# Fitting a helical minibinder to a transcriptional repressor

How can a small protein grip a surface where charged arginines, polar asparagines and exposed hydrophobic side chains lie together? Covering nonpolar atoms is favorable, but polar groups that lose their water need new partners. That is the problem at this site on a transcriptional repressor from an Oscillospiraceae bacterium.

Target sequence: MKQKRNTFQRKTVFETVGELLGHPTANQVYLKAREKCPNISRGTVYRNLNVLSDDKRINRIKVPGIVRYDSKLEPHYHFICTACHEVSDVPIPYQSQLNDRLAKDTGFKVNLHRTVFEGICEKCREE

Starting 88-residue minibinder: RARRFSRRIDRISRRARRLRNRDNLAPFQAIFQDAEQAAFDFYAYLDDDDIDDDDVRRLARQLSRILNELEDIIRRLRRRRRRRRRRQ

Folding the sequences together gives this model.
Amino acid sequence: MKQKRNTFQRKTVFETVGELLGHPTANQVYLKAREKCPNISRGTVYRNLNVLSDDKRINRIKVPGIVRYDSKLEPHYHFICTACHEVSDVPIPYQSQLNDRLAKDTGFKVNLHRTVFEGICEKCREE
Amino acid sequence: RARRFSRRIDRISRRARRLRNRDNLAPFQAIFQDAEQAAFDFYAYLDDDDIDDDDVRRLARQLSRILNELEDIIRRLRRRRRRRRRRQ
């Protein structure tokens, strides 16, 4: 019973990250996960976000502010609005050639780069 | 105790959502971000076998202080909104 419930709770957290748009915070994952599993605790959700991130099944998004989560594991870029603090994917494809060029020029083993664009989103510009 | 904090966070979240439609919360974004981090620090390590009791108490005090401040801010903003509605 405990083993089956723990597996269900972790699966619920994993699915919730994938279902939420806008790169959820831990609190947003908790509130949504509770809709499926009303007895799930905040601690269980937050611990499972750590487990899932450490196991590389979801990503922690490296942006200024609150930690956010992303079910998309493929390298890609983000935008953060400095007015509303919402985080978006950007349509620019990941530029892996930058990694290759840096490796060629320096001899480094380059595994990944990250880019976060900062600005004012369309919604906040309309104010 | 942990359950009580979680209920406070839920209430704050619901009330803040209603106020965000009126953009009243923009000046307080940093405090909300601090609250999210404090809650994560408290809850993510609550079941950690290695965490010290003094660290748990410290995290609980930090979370409590920030939640008190947020509840105060929300109460003030809700009162201001009620006054605006009565004048219309």

Every structure and effect here is predicted, and none comes from measurement. Each design edits the best so far, called the reference, and is compared with it. Target residues are marked as such, and all others belong to the binder.

## Design 1: Q33T, Y43H, D47T

Problem: In helix 2, Q33 rests on target I66, Y43 covers target R42, G43 and Y46, and D47 grazes target R47. What do Q33T, Y43H and D47T do?

Solution: Predicted binding is much weaker, and the binder has no reliable placement. A smaller, more polar ring may suit position 43 poorly, though any of the edits could contribute.

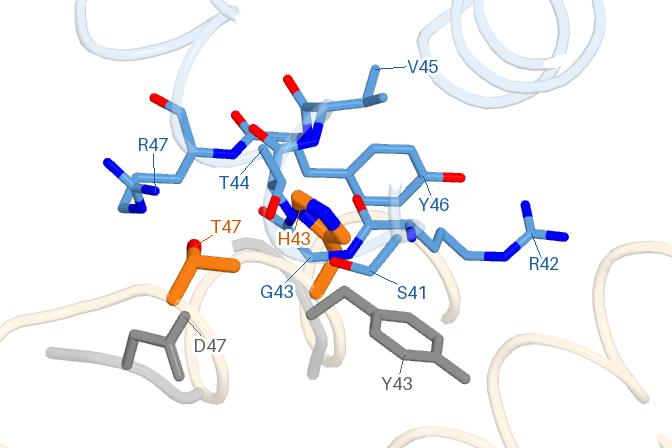
Y43H and D47T are overlaid on the earlier pose near target R42, Y46 and R47, with old side chains gray, new ones orange and target residues blue. In every panel, a dashed line is a polar contact in that particular model; the text counts only contacts that most of the models share.

## Design 2: S13A, Y43W, D47S

Problem: S13, in helix 1, hydrogen-bonds to target N27. What if S13A removes its hydroxyl, Y43W enlarges the ring beside target Y46, and D47S removes a charge?

Solution: The design is predicted to bind far more weakly. No trustworthy complex emerges, so contacts cannot tell us why.

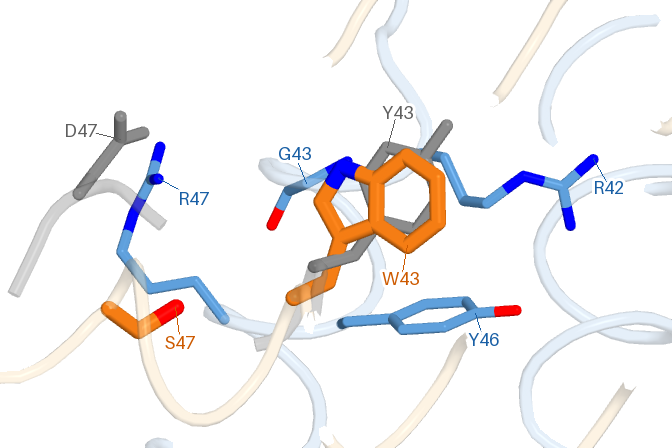
Y43W and D47S appear beside target R42, G43, Y46 and R47.

## Design 3: Q29H, Y43W

Problem: Q29, in helix 2, lies against target H85. How does Y43W fare when paired with Q29H?

Solution: Again predicted binding is much weaker and the placement uncertain. Tryptophan, shared with design 2, may be too bulky here, but it is not tested alone.

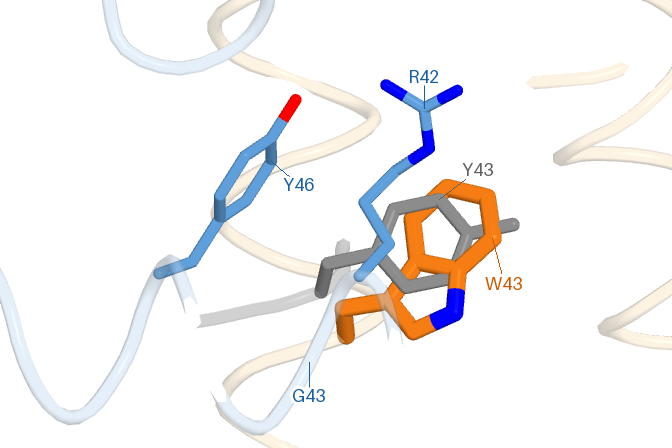
Y43W is shown with target R42, G43 and Y46.

## Design 4: S6H, Y43L

Problem: S6, in helix 1, hydrogen-bonds to target R42, which Y43 also touches. What follows from S6H and Y43L?

Solution: Predicted binding weakens sharply, leaving no dependable pose. Histidine might crowd the arginine, or leucine might be a poor substitute for a flat ring.

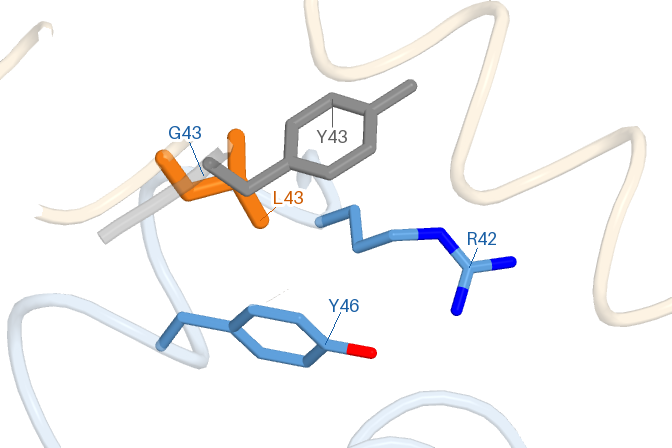
Y43L is overlaid on the earlier pose beside target R42, G43 and Y46.

## Design 5: Q29H, D47Y

Problem: Q29 meets target H85, and D47 sits near target R47. What happens when Q29H and D47Y put rings at both?

Solution: Predicted binding is weaker. H29 hydrogen-bonds to target H85, and Y47 leans on target G43 and R47. These contacts may not repay the loss of a negative charge near arginine.

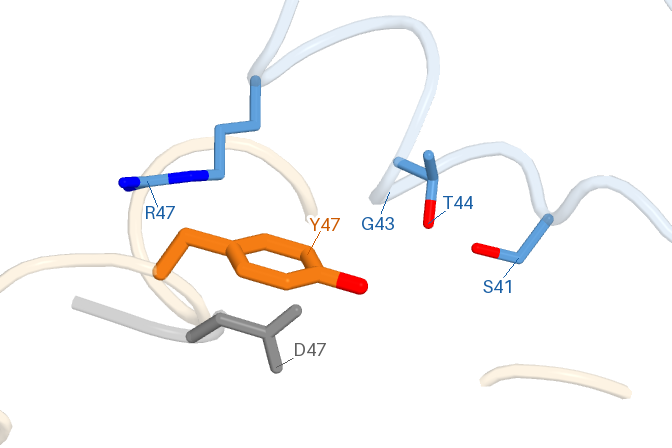
D47Y appears with target S41, G43, T44 and R47.

## Design 6: D10L, Q33E, E36R

Problem: D10, in helix 1, forms salt bridges with target R34 and R42, while Q33 and E36 touch target I66. How do the charge changes D10L, Q33E and E36R play out?

Solution: The result is far weaker predicted binding, with no credible placement. Leucine cannot offer the arginines a polar partner, and reversing the charge at 36 may also hurt.

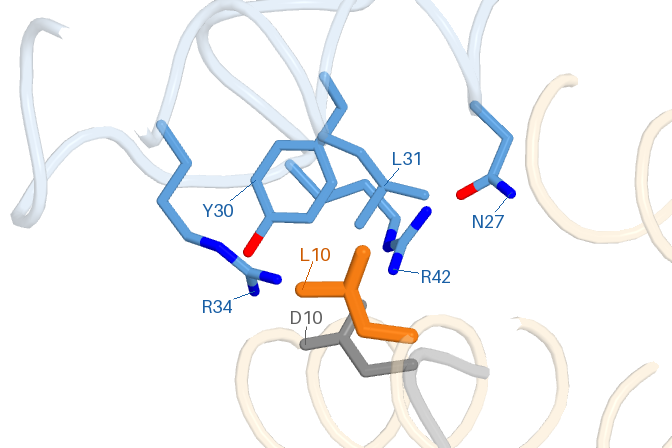
D10L is overlaid on the earlier pose near target L31, R34 and R42.

## Design 7: Q33R, Y43F

Problem: Q33R lengthens the side chain on target I66, and Y43F removes the hydroxyl from the ring beside target Y46. What is the effect?

Solution: Predicted binding is about the same, so the reference stays. R33 contacts target G65 and I66. F43 keeps the tyrosine's partners, suggesting that the hydroxyl is dispensable.

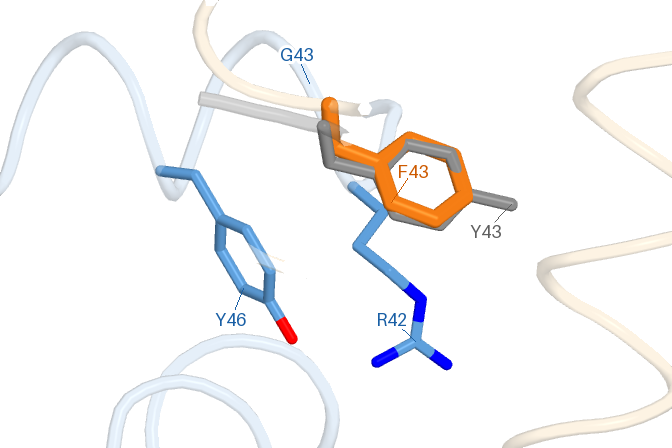
Y43F is drawn against target R42, G43 and Y46.

## Design 8: D10T, Y43F

Problem: What if Y43F comes with D10T, which puts a neutral hydroxyl where aspartate pairs with target R34 and R42?

Solution: Predicted binding is stronger, and both edits enter the reference. T10 touches target L31 and hydrogen-bonds to target R42, while F43 keeps the ring's contacts. Y45 gains a hydrogen bond to target N50. Threonine's methyl and hydroxyl may suit this mixed patch, though neither edit is isolated.

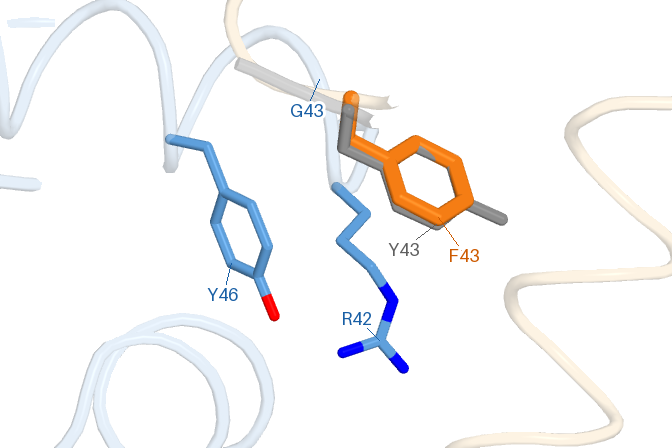
Target R42, G43 and Y46 are shown around Y43F.

## Design 9: F43Y, A44E

Problem: F43 and its helix 2 neighbor A44 both touch target Y46. What comes of restoring the hydroxyl with F43Y and adding a charge with A44E?

Solution: Predicted binding becomes much weaker, and the pose is unreliable. Since the starting design accommodates tyrosine, suspicion falls on glutamate, whose charge may be costly to bury against a ring.

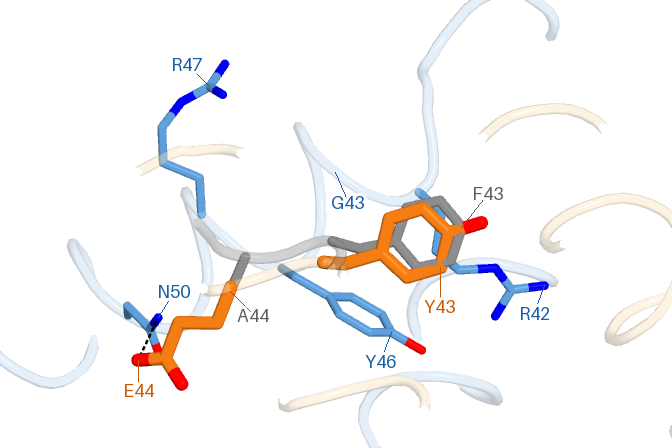
F43Y and A44E appear near target R42, Y46, R47 and N50.

## Design 10: S13E, R17F

Problem: S13 hydrogen-bonds to target N27, while R17, a turn along helix 1, has no lasting partner. What do S13E and R17F bring?

Solution: They give weaker predicted binding. The binder shifts, E13 hydrogen-bonds to target T25 and N27, and F17 lies against target T25, I66, R68 and H85. However, S6 loses a hydrogen bond to target Y30 and T10 leaves target L31, so the move may cost more than it gains.

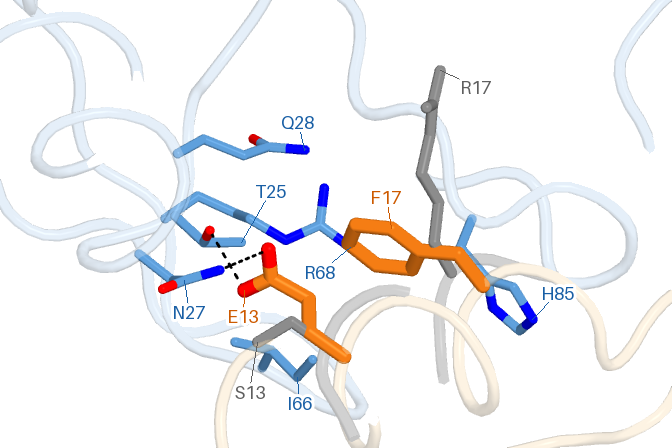
S13E and R17F are shown near target T25, N27, I66 and H85, with the old binder overlaid on the new pose.

## Design 11: R17F, F32L

Problem: R17 makes no steady contact, and F32, in helix 2, only brushes target I66. How do R17F and F32L fare together?

Solution: This pair weakens predicted binding. F17 finds no stable partner and L32 still only brushes target I66, so the contacts leave the result unexplained.

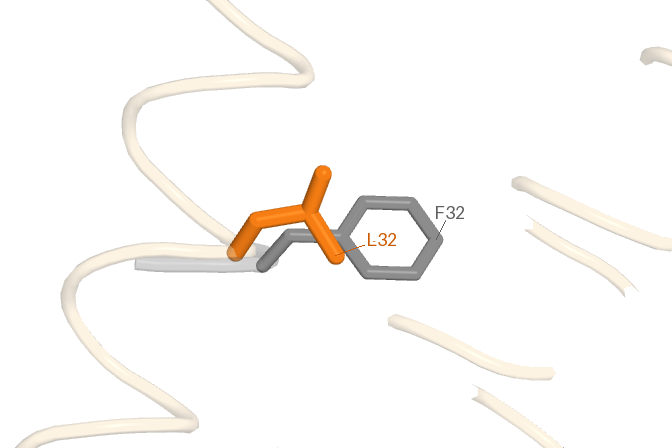
F32L is shown with no target residue close enough to draw.

## Design 12: S13A, R20K, D23S

Problem: S13 bonds to target N27, whereas loop residues R20 and D23 have no regular target partners. What do S13A, R20K and D23S change?

Solution: Predicted binding is far weaker. The pose shifts, A13 hardly reaches target N27, and A44 and Y45 lose their hold on target Y46 and N50. The hydrogen bond at 13 may position the binder, although loop effects cannot be excluded.

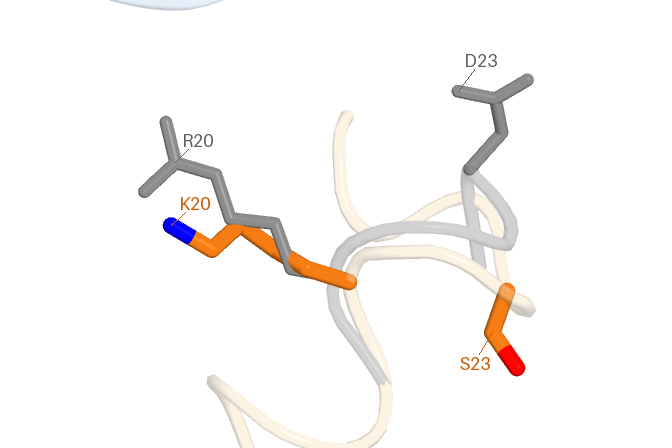
R20K and D23S are shown with the old binder overlaid on the new pose and no target residue within drawing range.

## Design 13: S13E, R17F, A44I

Problem: A44 offers target Y46 a methyl group. What happens when A44I enlarges it, alongside S13E and R17F?

Solution: Predicted binding grows stronger, and all three edits carry forward. In a shifted pose, E13 hydrogen-bonds to target T25 and N27, F17 meets target T25, R68 and H85, and I44 spans target G43, Y46 and R47. Only A44I separates this from design 10, so it earns credit in this setting, probably by filling space against the target helix.

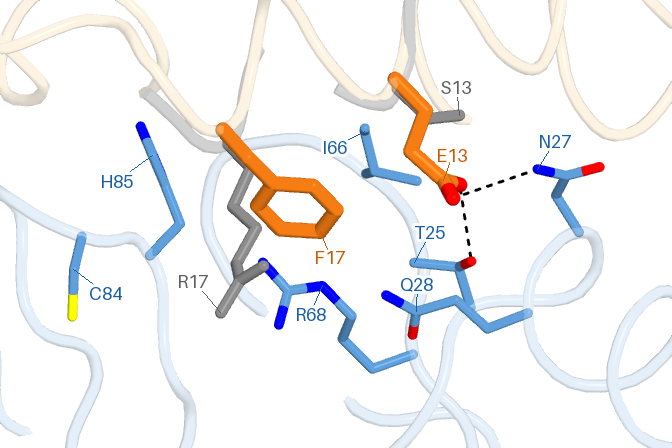
S13E and R17F appear near target T25, N27, R68 and H85, with the old binder overlaid on the new pose.

## Design 14: Q29K, F40M

Problem: Q29 now hydrogen-bonds to the backbone of target V63, and F40, in helix 2, nestles among target A26, Y46, L49 and N50. What do Q29K and F40M do?

Solution: Predicted binding hardly changes, and neither edit is kept. K29 lies along target P64 and G65, while M40 retains only target Y46. Methionine may preserve the hydrophobic contact that matters most.

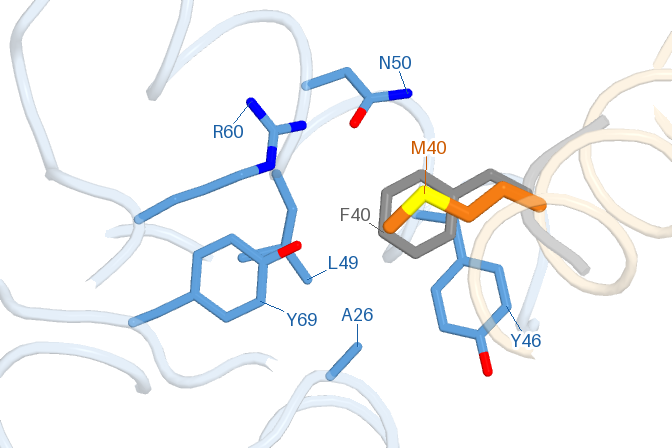
F40M is drawn among target A26, Y46, L49 and N50.

## Design 15: A16S, Q33R, F40M

Problem: A16, in helix 1, makes a backbone hydrogen bond to target H85, and Q33 skims target K62 and V67. What if A16S and Q33R accompany F40M?

Solution: Predicted binding stays roughly level, so the reference holds. S16 and R33 make only glancing contacts. M40 again rests on target Y46, supporting the idea that a flexible hydrophobic side chain is tolerated.

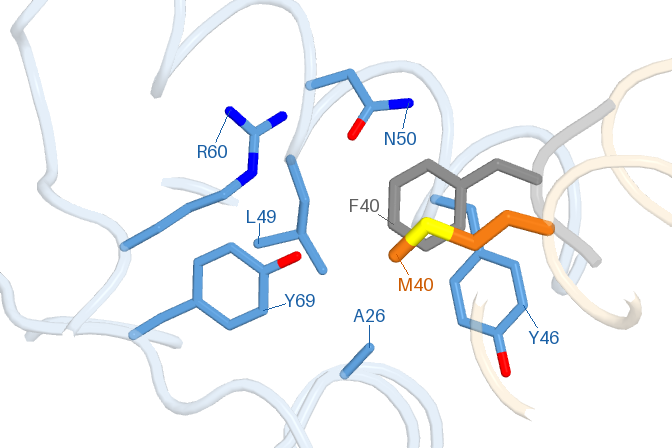
Target A26, Y46, L49 and N50 are shown around F40M.

## Design 16: F17Y, R22M, F40Q

Problem: F17 touches target T25, R68 and H85, loop residue R22 has no steady partner, and F40 adjoins target Y46. How do F17Y, R22M and F40Q fare?

Solution: Binding is predicted to be weaker. Y17 hydrogen-bonds to target R68 and Q40 to target N50, while M22 grazes target T82 and H85. Positions 17 and 40 both lose packing partners, which the new bonds may not offset.

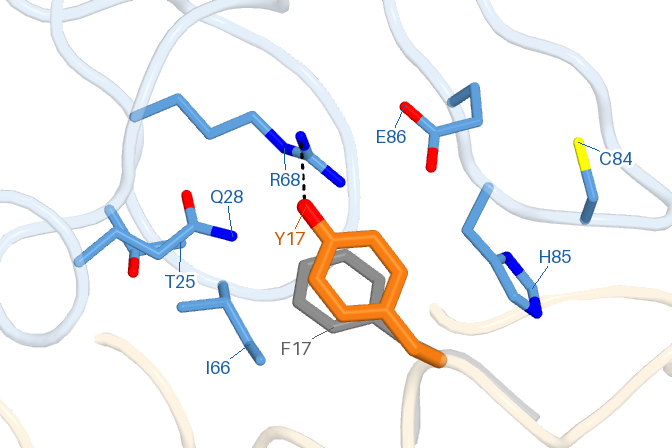
F17Y appears with target T25, I66, R68 and H85.

## Design 17: S6A, F17L, L19F

Problem: S6 hydrogen-bonds to target R42, F17 reaches target T25, R68 and H85, and loop residue L19 skims target T82, A83 and H85. What follows from S6A, F17L and L19F?

Solution: Weaker predicted binding results. F19 makes a backbone hydrogen bond to target H85, but A6 scarcely meets target R42 and L17 contacts only target I66. Losing the hydroxyl at 6 or the ring at 17 could be responsible.

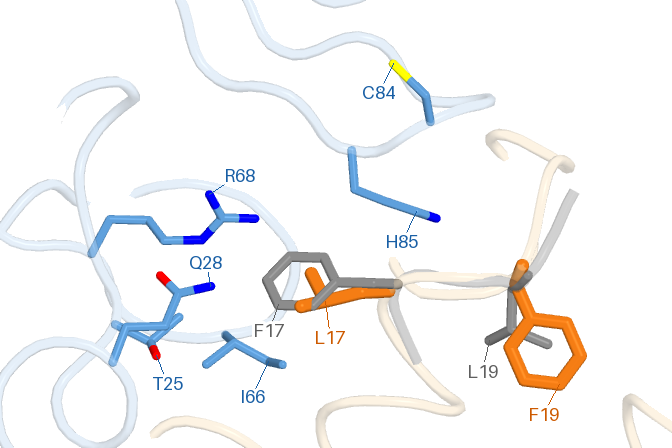
F17L and L19F are drawn near target T25, I66, R68 and H85.

## Design 18: R4D, N21G, F32L

Problem: R4, in helix 1, has no lasting target contact, loop residue N21 brushes target T82, and F32 now rests on target G65 and I66. What do R4D, N21G and F32L do?

Solution: Predicted binding is stronger, making this the reference. G21 forms a backbone-to-backbone hydrogen bond with target T82, L32 touches target I66, and D4 stays unengaged. Q33 gains a bond to the backbone of target G65. Glycine's flexibility may help the loop approach, but the edits' separate effects are unknown.

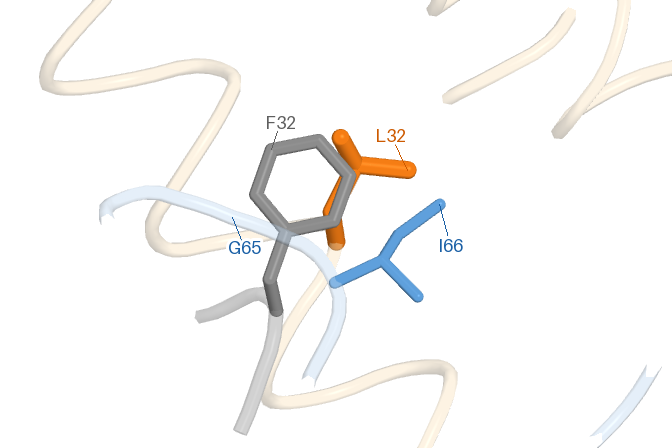
F32L is shown beside target G65 and I66.

## The resulting binder

Design 18 is the best overall, with much stronger predicted binding than the start and a confidently modelled interface. It carries R4D, D10T, S13E, R17F, N21G, F32L, Y43F and A44I.

Final sequence: RARDFSRRITRIERRAFRLRGRDNLAPFQAILQDAEQAAFDFFIYLDDDDIDDDDVRRLARQLSRILNELEDIIRRLRRRRRRRRRRQ

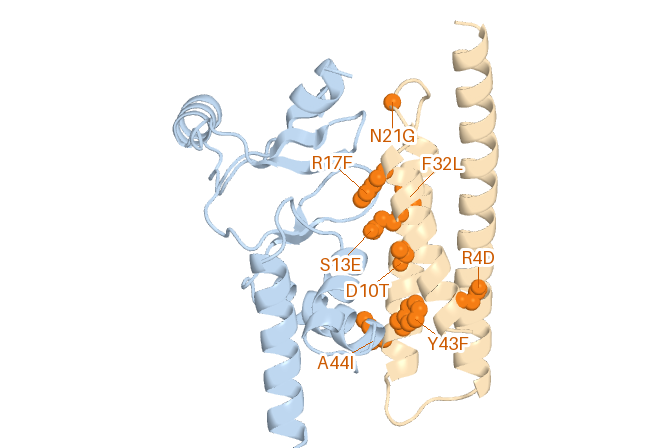
The final complex shows the target in pale blue, the binder in pale orange and the side chains that differ from the start as orange spheres.

## What this target wants

The predictions favor a hydrophobic face around target Y46, made of F43, I44 and F40, with methionine tolerated at 40. Beside it, D47 forms a salt bridge with target R47, while L32 and E36 cover target I66.

On helix 1, they favor hydrogen-bonding side chains, with S6 addressing target R42 and both T10 and E13 addressing target N27. F17 supplies a ring against target T25, R68 and H85, although the E13 and F17 pair pays off only alongside I44. The loop contributes backbone bonds through L19 and G21.

Judging from combined edits, the predictions discourage histidine, tryptophan or leucine at 43, glutamate at 44, glutamine at 40, tyrosine or leucine at 17, and nonpolar replacements at 6, 10 and 13. They favor fitting both helices together, since a contact gained by one can come with losses elsewhere.